# Side-chain chemistry at the interface between a three-helix minibinder and a TFIIS-type domain

## The site and the starting design

The target is a TFIIS-type domain-containing protein known from viral metagenome sequence. The site on it poses a mixed chemical problem. Greasy side chains from a strand region and from a helical region lie close to acids, a lysine, a histidine and loop residues, so a binder has to cover apolar surface without stranding the polar groups among it. The binder is a 64-residue minibinder that meets the site with three helices. No binding was measured for any design; the structures and the effects of the edits alike are the output of a structure prediction model.

Target sequence: MSNETNTTNTEVSQLMSEDGTQTLEVEIMLSVKQQLEIMPVNKQTPDYFSILKGVHKYLHKHCNHAIVSDLIDINPDKSMTISYCTICGNTL

Starting design: DLRRHLMYLLYLAKQYAKTISEEEFLRAVAEFMRYIIKYGGESPESAASLANIALNEFRIVKDQ

Predicted complex (target, then binder):
Amino acid sequence: MSNETNTTNTEVSQLMSEDGTQTLEVEIMLSVKQQLEIMPVNKQTPDYFSILKGVHKYLHKHCNHAIVSDLIDINPDKSMTISYCTICGNTL
Amino acid sequence: DLRRHLMYLLYLAKQYAKTISEEEFLRAVAEFMRYIIKYGGESPESAASLANIALNEFRIVKDQ
């Protein structure tokens, strides 16, 4: 007999953060990505870019994505719905 | 807000990296930067930071 019913998804609206399921490795790589993104433009060498690409690839593959959809105003007359991961920023 | 503006630019980078040139992408970015500075509450400095992040994404996707 399964116990999943005692953890109903109706209670989850207050606790979207049950996503404490991200692994330590992913959390470390998110920190790395954040640090890389503050690199000054004049120091973004080919070696830097090679590293950044690897981190993006790692996160795309391993992040336990939390996808939301937002309506985003793109000019005064037009809006667009975009889905993305709130953890790593990957867009769909 | 800043996150939403970034997400649109990252979406554009991902959608178009294989079909348009970097020059065409930068033109679209510049148009959006003008919009968010004028109407979206972004400073020129934050808009430039978003554009840099988006260009990196465009290049990453284009090279895949």

In the starting model, the binder's first helix lay over the target's strands. Y8 and Y11 covered M80 and I82, M7 and R3 met Y84, R4 paired with the acid D70, and K14 hydrogen-bonded at N90 and T91. On the second helix, F32 and Y35 met I74, and Y39 met P76. The third helix crossed the target's helices, with I60 against L52, K53 and H56, R59 against F49, E57 hydrogen-bonded to H56, and D63 paired with K53.

Each design below carried two edits and was compared with the current lead, the best design up to that point. Because the edits came in pairs, an effect belongs to the pair unless another design separates them.

## The third helix beside E37 and H56

The first design combined I53M and E57Y. In the starting design, I53 only grazed the target's E37, while E57 hydrogen-bonded to H56. Following these edits, the binder was predicted to bind the target far less tightly than the starting design, which remained the lead. The model gave no reliable placement, so new contacts cannot be described. Tyrosine lacks the negative charge that E57 held near H56, which may have contributed.

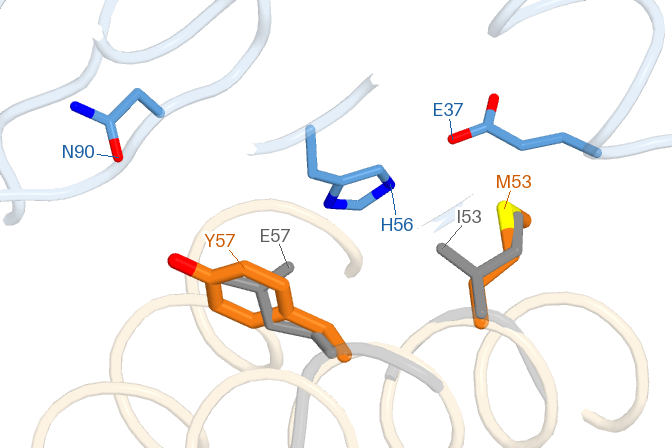
I53M and E57Y laid onto the earlier design's pose, with the old side chains in gray, the new ones in orange and target residues E37, H56 and N90 in blue. Throughout, dashed lines are the polar contacts of just the one model drawn; only those that persist from model to model count as bonds in the text.

## The second helix along the I74 strand

The next pair was D1E and F32R. D1 had no lasting contact with the target; F32 lay against I74. Against the current lead, this variant was predicted to lose heavily on affinity, and it was set aside. Again the complex could not be placed with confidence. D1E is a mild change at a position away from the interface, and the contacts do not explain so large a loss.

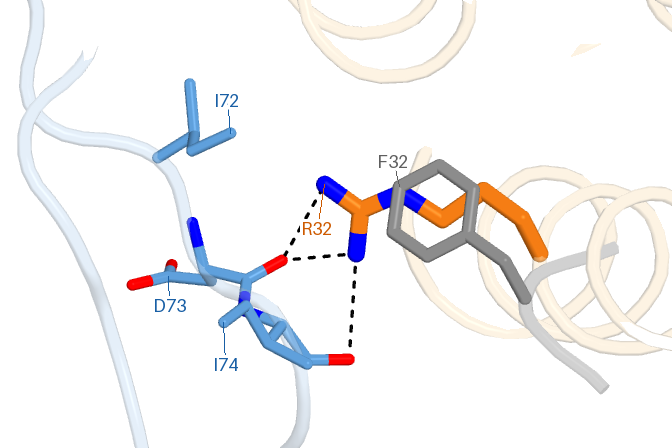
F32R, with target residues I72, D73 and I74.

F32R then appeared with L55Y. F32 still met I74 in the lead, and L55 touched nothing on the target. The binder's modelled grip was kept about as it was by this pair, and the lead did not change. R32 lay along I74 and hydrogen-bonded to the target's backbone at D73 and I74, while Y55 came only into light contact with Q44. N52 gained a hydrogen bond to the backbone of E37, but R3 lost Y84 and Y11 lost T91, so gains and losses may have offset each other.

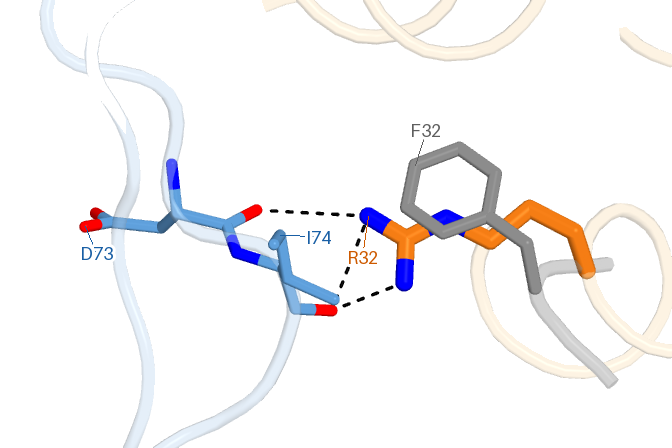
F32R, with target residues D73 and I74.

Another design paired F32R with I20G, a loop position that made no contact with the target. Following these edits, the binder was predicted to bind more tightly than the starting design, so I20G and F32R were both carried forward in a new lead. R32 again hydrogen-bonded to the backbone of D73 and I74, Y8 reached I72, and S49 reached V12. A polar, positively charged side chain plausibly suits this strand edge beside an acid. G20 still touched nothing, and its share is unknown.

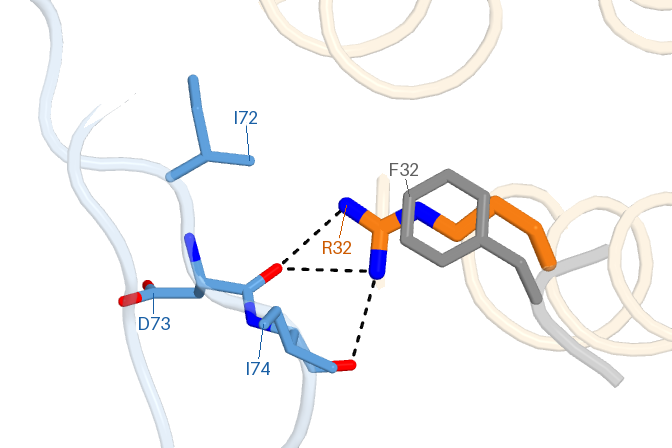
F32R, with target residues I72, D73 and I74.

## The first helix over the strands

Y8Q and Q64E were tried on the new lead. There, Y8 covered the target's I72, I74 and I82, and Q64 lay against K57. Against the current lead, the variant was predicted to lose heavily on affinity, and the lead stood. No dependable pose emerged. Glutamine is polar and lacks an aromatic ring, a likely handicap among three isoleucines, although the contribution of Q64E was not separated.

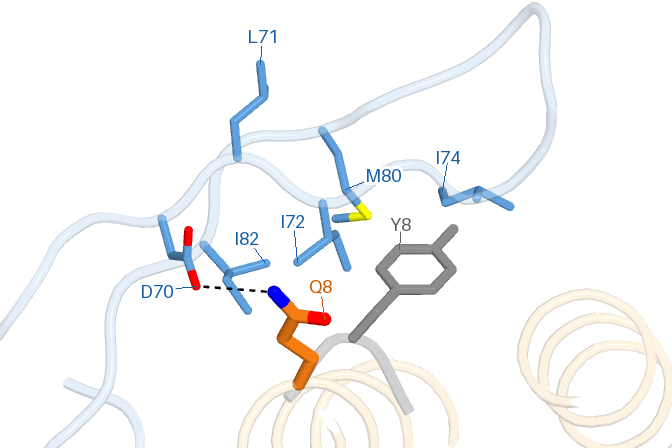
Y8Q, with target residues D70, L71, I72, I74, M80 and I82.

R4N and I53L followed. R4 formed a salt bridge with D70 and also lay against I72; I53 lightly touched V12 and E37. The binder's predicted grip was loosened by this pair, plainly though not drastically, and the lead was kept. N4 stayed on I72 but gave up D70, as expected of an uncharged side chain. L53 remained against E37, while M7 lost G89 and E57 lost its hydrogen bond to H56.

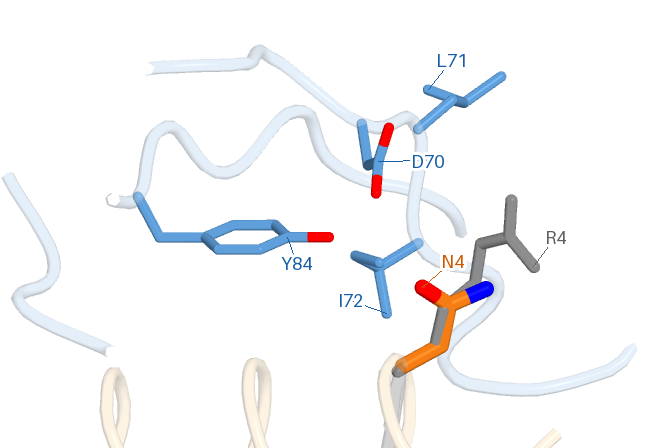
R4N, with target residues D70, L71, I72 and Y84.

## The third helix in the apolar groove

The next design carried N52L and I60N. N52 lay against the target's V41, and I60 sat among F49, L52, K53 and H56. Following these edits, the binder was predicted to bind far less tightly than the current lead, which was retained. The interface was not modelled with confidence. Placing a polar asparagine against F49 and L52 is a probable weakness, but N52L changed at the same time.

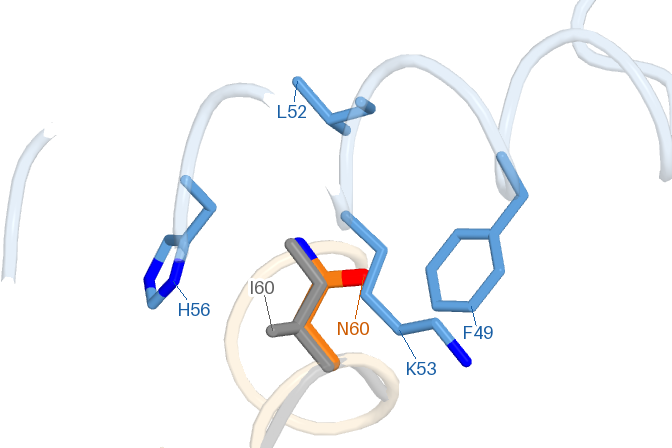
I60N laid onto the earlier design's pose, with target residues F49, L52, K53 and H56.

## The first helix between D70 and G89

R4N returned, this time with L10T. R4 still held D70 and I72, and L10 made slight contact with G89 and T91. Against the current lead, the variant was predicted to lose by a wide margin on affinity, and neither edit was kept. N4 again touched I72 without the salt bridge. T10 rested on T91, but R3 lost M16, L6 lost L15 and M7 lost G89. The missing charge pair probably mattered, though it cannot be weighed apart from L10T.

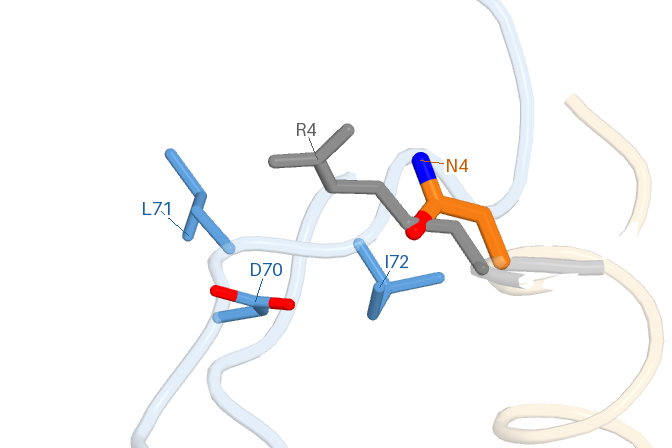
R4N, with target residues D70, L71 and I72.

M7S and I53E were then combined. M7 covered M16, Y84 and G89; I53 lightly touched V12 and E37. The binder's predicted grip was greatly loosened, and the lead was unchanged. With no trustworthy pose, the new contacts are unknown. Serine offers far less apolar surface than methionine, and E53 would place one acid near another, so either edit could have been harmful.

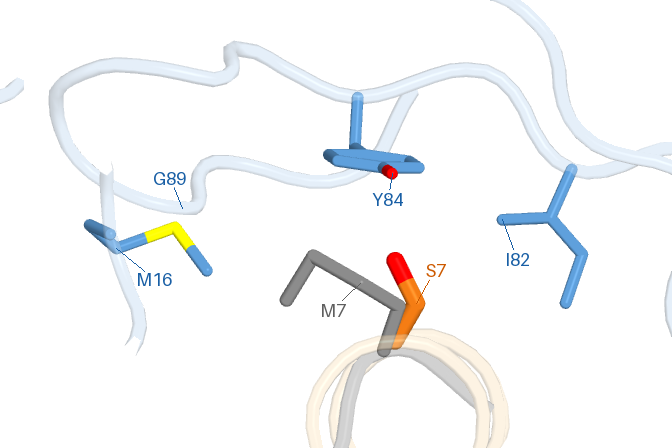
M7S laid onto the earlier design's pose, with target residues M16, I82, Y84 and G89.

The next design joined the first two helices through L6A and Y35L. L6 lay against the target's L15, and Y35 against N75. Following these edits, the binder was predicted to bind far less tightly than the current lead, so both were dropped. The whole pose shifted, and neither A6 nor L35 kept a lasting contact. L2 also lost L15, while R3 and M7 lost M16. The smaller alanine and the non-aromatic leucine both had less to offer, but their effects cannot be divided.

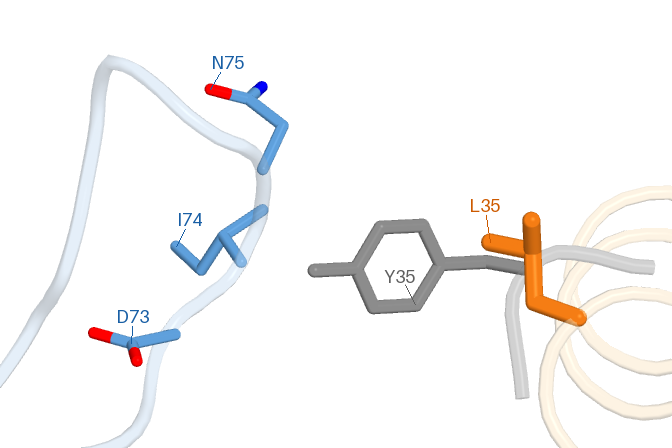
Y35L, with target residues D73, I74 and N75.

## Polar and apolar anchors across the helices

R32Q and I60F came next. R32 hydrogen-bonded to the backbone of D73 and I74, and I60 filled the space among F49, L52, K53 and H56. Against the current lead, the variant was predicted to lose on affinity, by a plain rather than a large margin, and the lead stayed. Q32 kept only the bond at I74, and F60 no longer touched F49. One fewer hydrogen bond on the strand may account for part of the loss.

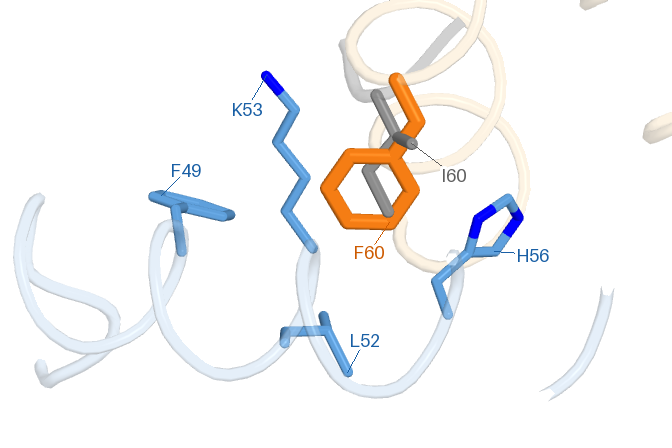
I60F, with target residues F49, L52, K53 and H56.

R4A and L50V were paired after that. R4 bridged to D70 and lay on I72; L50 lay against V12. The binder's predicted grip was loosened severely, and the lead was not replaced. A4 still met I72 but could not pair with D70, and the shorter V50 lost V12. I53 came against E37 and N56 against F49, yet these gains evidently did not compensate in the model.

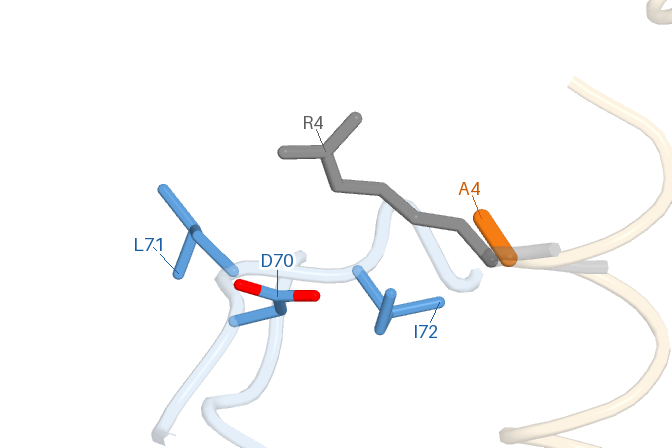
R4A, with target residues D70, L71 and I72.

The next pair was V29A and L55Y, neither old residue having a lasting contact with the target. Following these edits, the binder was predicted to bind more tightly than the current lead. V29A and L55Y therefore joined I20G and F32R in a new lead. Y55 now lay against V41, N52 hydrogen-bonded to the backbone of E37 and M39, and K14 gained a bond to T91. The larger aromatic ring probably helped by covering V41. A29 touched nothing, so any contribution from it is not visible in the contacts.

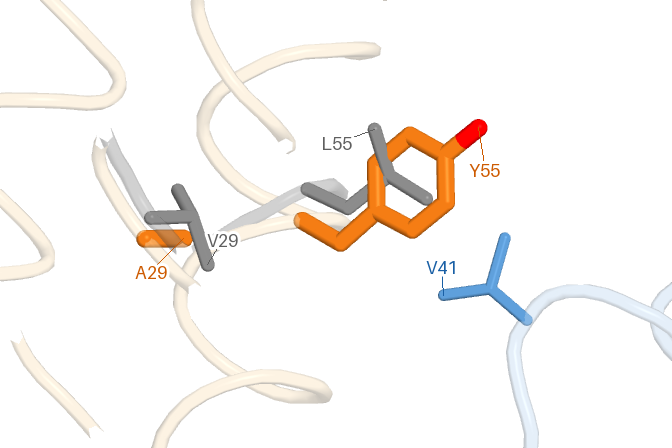
L55Y and V29A, with target residue V41.

## The third helix from E37 to H56

Y55A and E57P were tested on this lead, in which Y55 covered V41 and E57 hydrogen-bonded to H56. Against the current lead, the variant was predicted to lose heavily on affinity and was discarded. The complex had no reliable pose. Proline commonly disrupts a helix and cannot replace glutamate's charge, while alanine removes the aromatic surface; the two effects remain entangled.

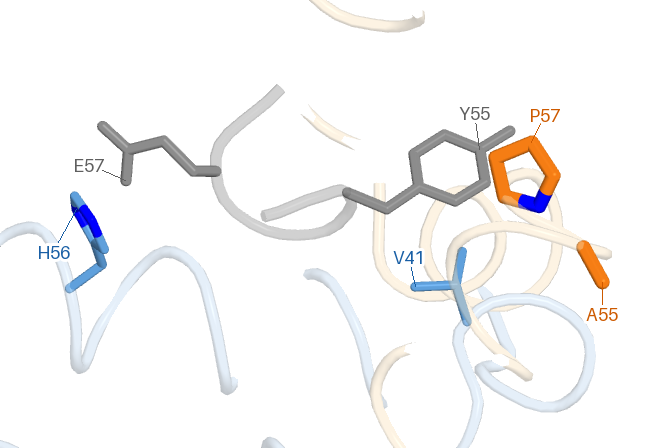
E57P and Y55A laid onto the earlier design's pose, with target residues V41 and H56.

Y8S and I60L followed. Y8 lay on I74, M80 and I82, and I60 on F49 and H56. The binder's predicted grip was much loosened, so the lead was retained. L60 in fact touched more of the groove, adding L52 and K53, whereas S8 made only slight contact with I72 and D73. The loss of the large aromatic side chain at position 8 is the likelier cause, though the pair does not prove it.

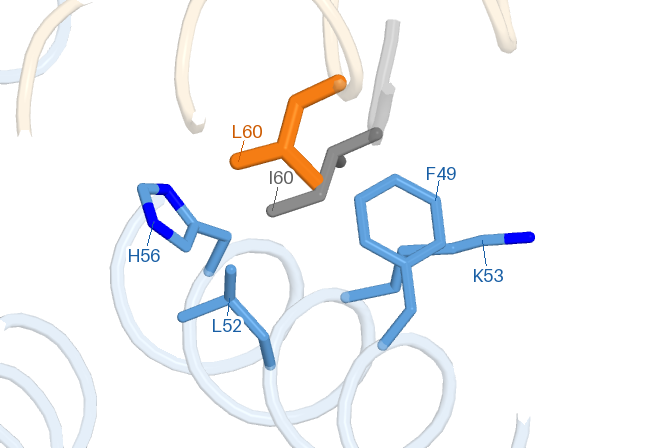
I60L, with target residues F49, L52, K53 and H56.

I53K was then combined with N56D. I53 lay against E37; N56 hydrogen-bonded to Q44 and touched L52. Following these edits, the binder was predicted to bind far less tightly than the current lead, which stayed in place. K53 did form a salt bridge with E37, but D56 lost Q44 and kept only L52. L6 also lost L15, and S49 lost V12. The new charge pair apparently did not repay what was lost around it.

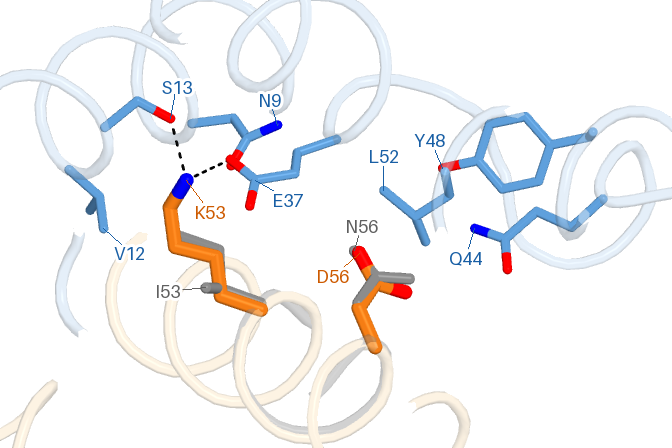
N56D and I53K, with target residues N9, V12, S13, E37, Q44, Y48 and L52.

Another design carried N52M and I60L. N52 hydrogen-bonded to the backbone of E37, M39 and V41 and lay on P40; I60 met F49 and H56. Against the current lead, the variant was predicted to fall far behind on affinity, and the lead held. M52 covered M39, P40 and V41 but had no means of replacing the hydrogen bonds, a likely source of the loss. L60 again gained L52 and K53, without rescuing the design.

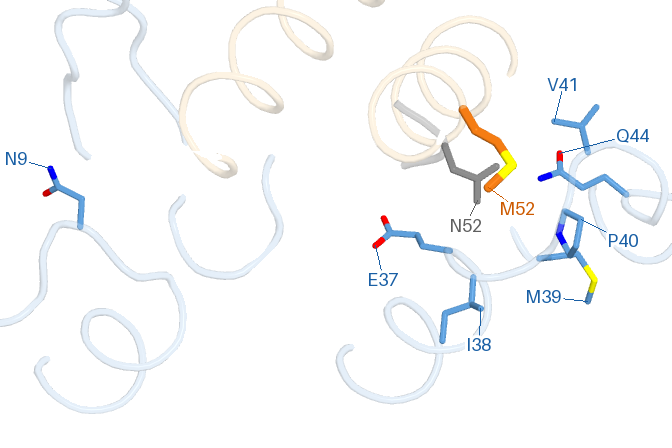
N52M, with target residues N9, E37, I38, M39, P40, V41 and Q44.

R32K and E57S were also tried together. R32 hydrogen-bonded to the backbone of D73 and I74, and E57 to H56. The binder's predicted grip was loosened, a plain loss, and neither edit was adopted. K32 kept the bond at D73 only, and S57 had no lasting contact. N52 also lost its bonds to the backbone of E37 and M39. Keeping the positive charge was evidently not enough to offset the reduced hydrogen bonding.

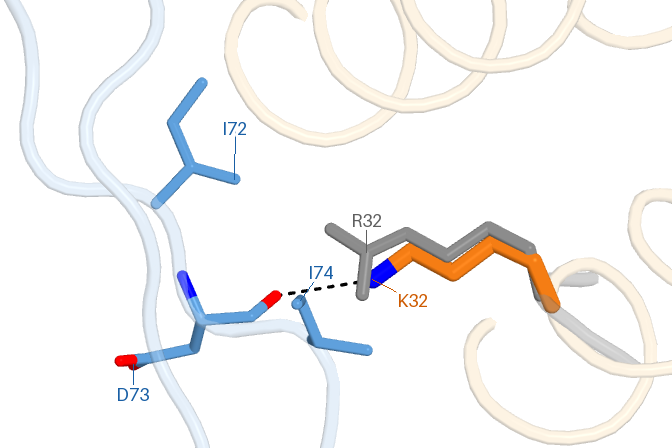
R32K, with target residues I72, D73 and I74.

## The assembled interface

The best design overall was the lead carrying I20G, F32R, V29A and L55Y. It was predicted to bind far more tightly than the starting design, with a confidently modelled interface.

Final design: DLRRHLMYLLYLAKQYAKTGSEEEFLRAAAERMRYIIKYGGESPESAASLANIAYNEFRIVKDQ

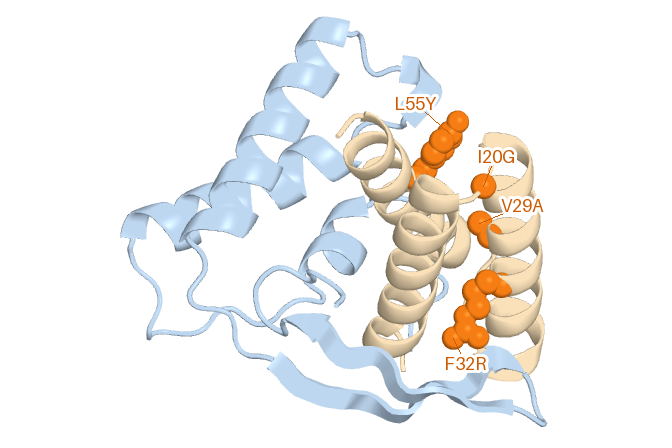
The whole final complex, with the target in pale blue, the binder in pale orange and the side chains that differ from the start as orange spheres.

## What this target wants from a binder

Over the target's strands, the predictions favor a large aromatic side chain at binder position 8, against I74, M80 and I82; glutamine and serine both accompanied large losses. They also favor arginine at position 4, where it pairs with D70. Asparagine and alanine kept I72 but lost the acid, and every design containing them fell behind. Leucine at 6, methionine at 7 and tyrosine at 35 look worth keeping, on the evidence of one paired design each.

At position 32, arginine is favored for its hydrogen bonds to the backbone of D73 and I74. Glutamine and lysine each kept only one of the two. The support is qualified, since F32R itself fared differently with different partners.

In the helical groove, the predictions favor isoleucine at 60, asparagine at 52 for the exposed backbone, and glutamate at 57 for H56. Tyrosine at 55 is favored once it reaches V41, although its one clear gain came with V29A. Position 53 is best left as isoleucine: methionine, leucine, glutamate and lysine all appeared in losing pairs, even when lysine bridged to E37.

What to avoid, then, is small or polar replacements under the strand-facing aromatic, loss of the charge opposite D70, and greasy substitutes for side chains that hydrogen-bond to backbone. A new contact alone is a poor guide, as several losing designs gained some. Since nearly all these lessons rest on paired edits, single changes would be needed to assign each effect.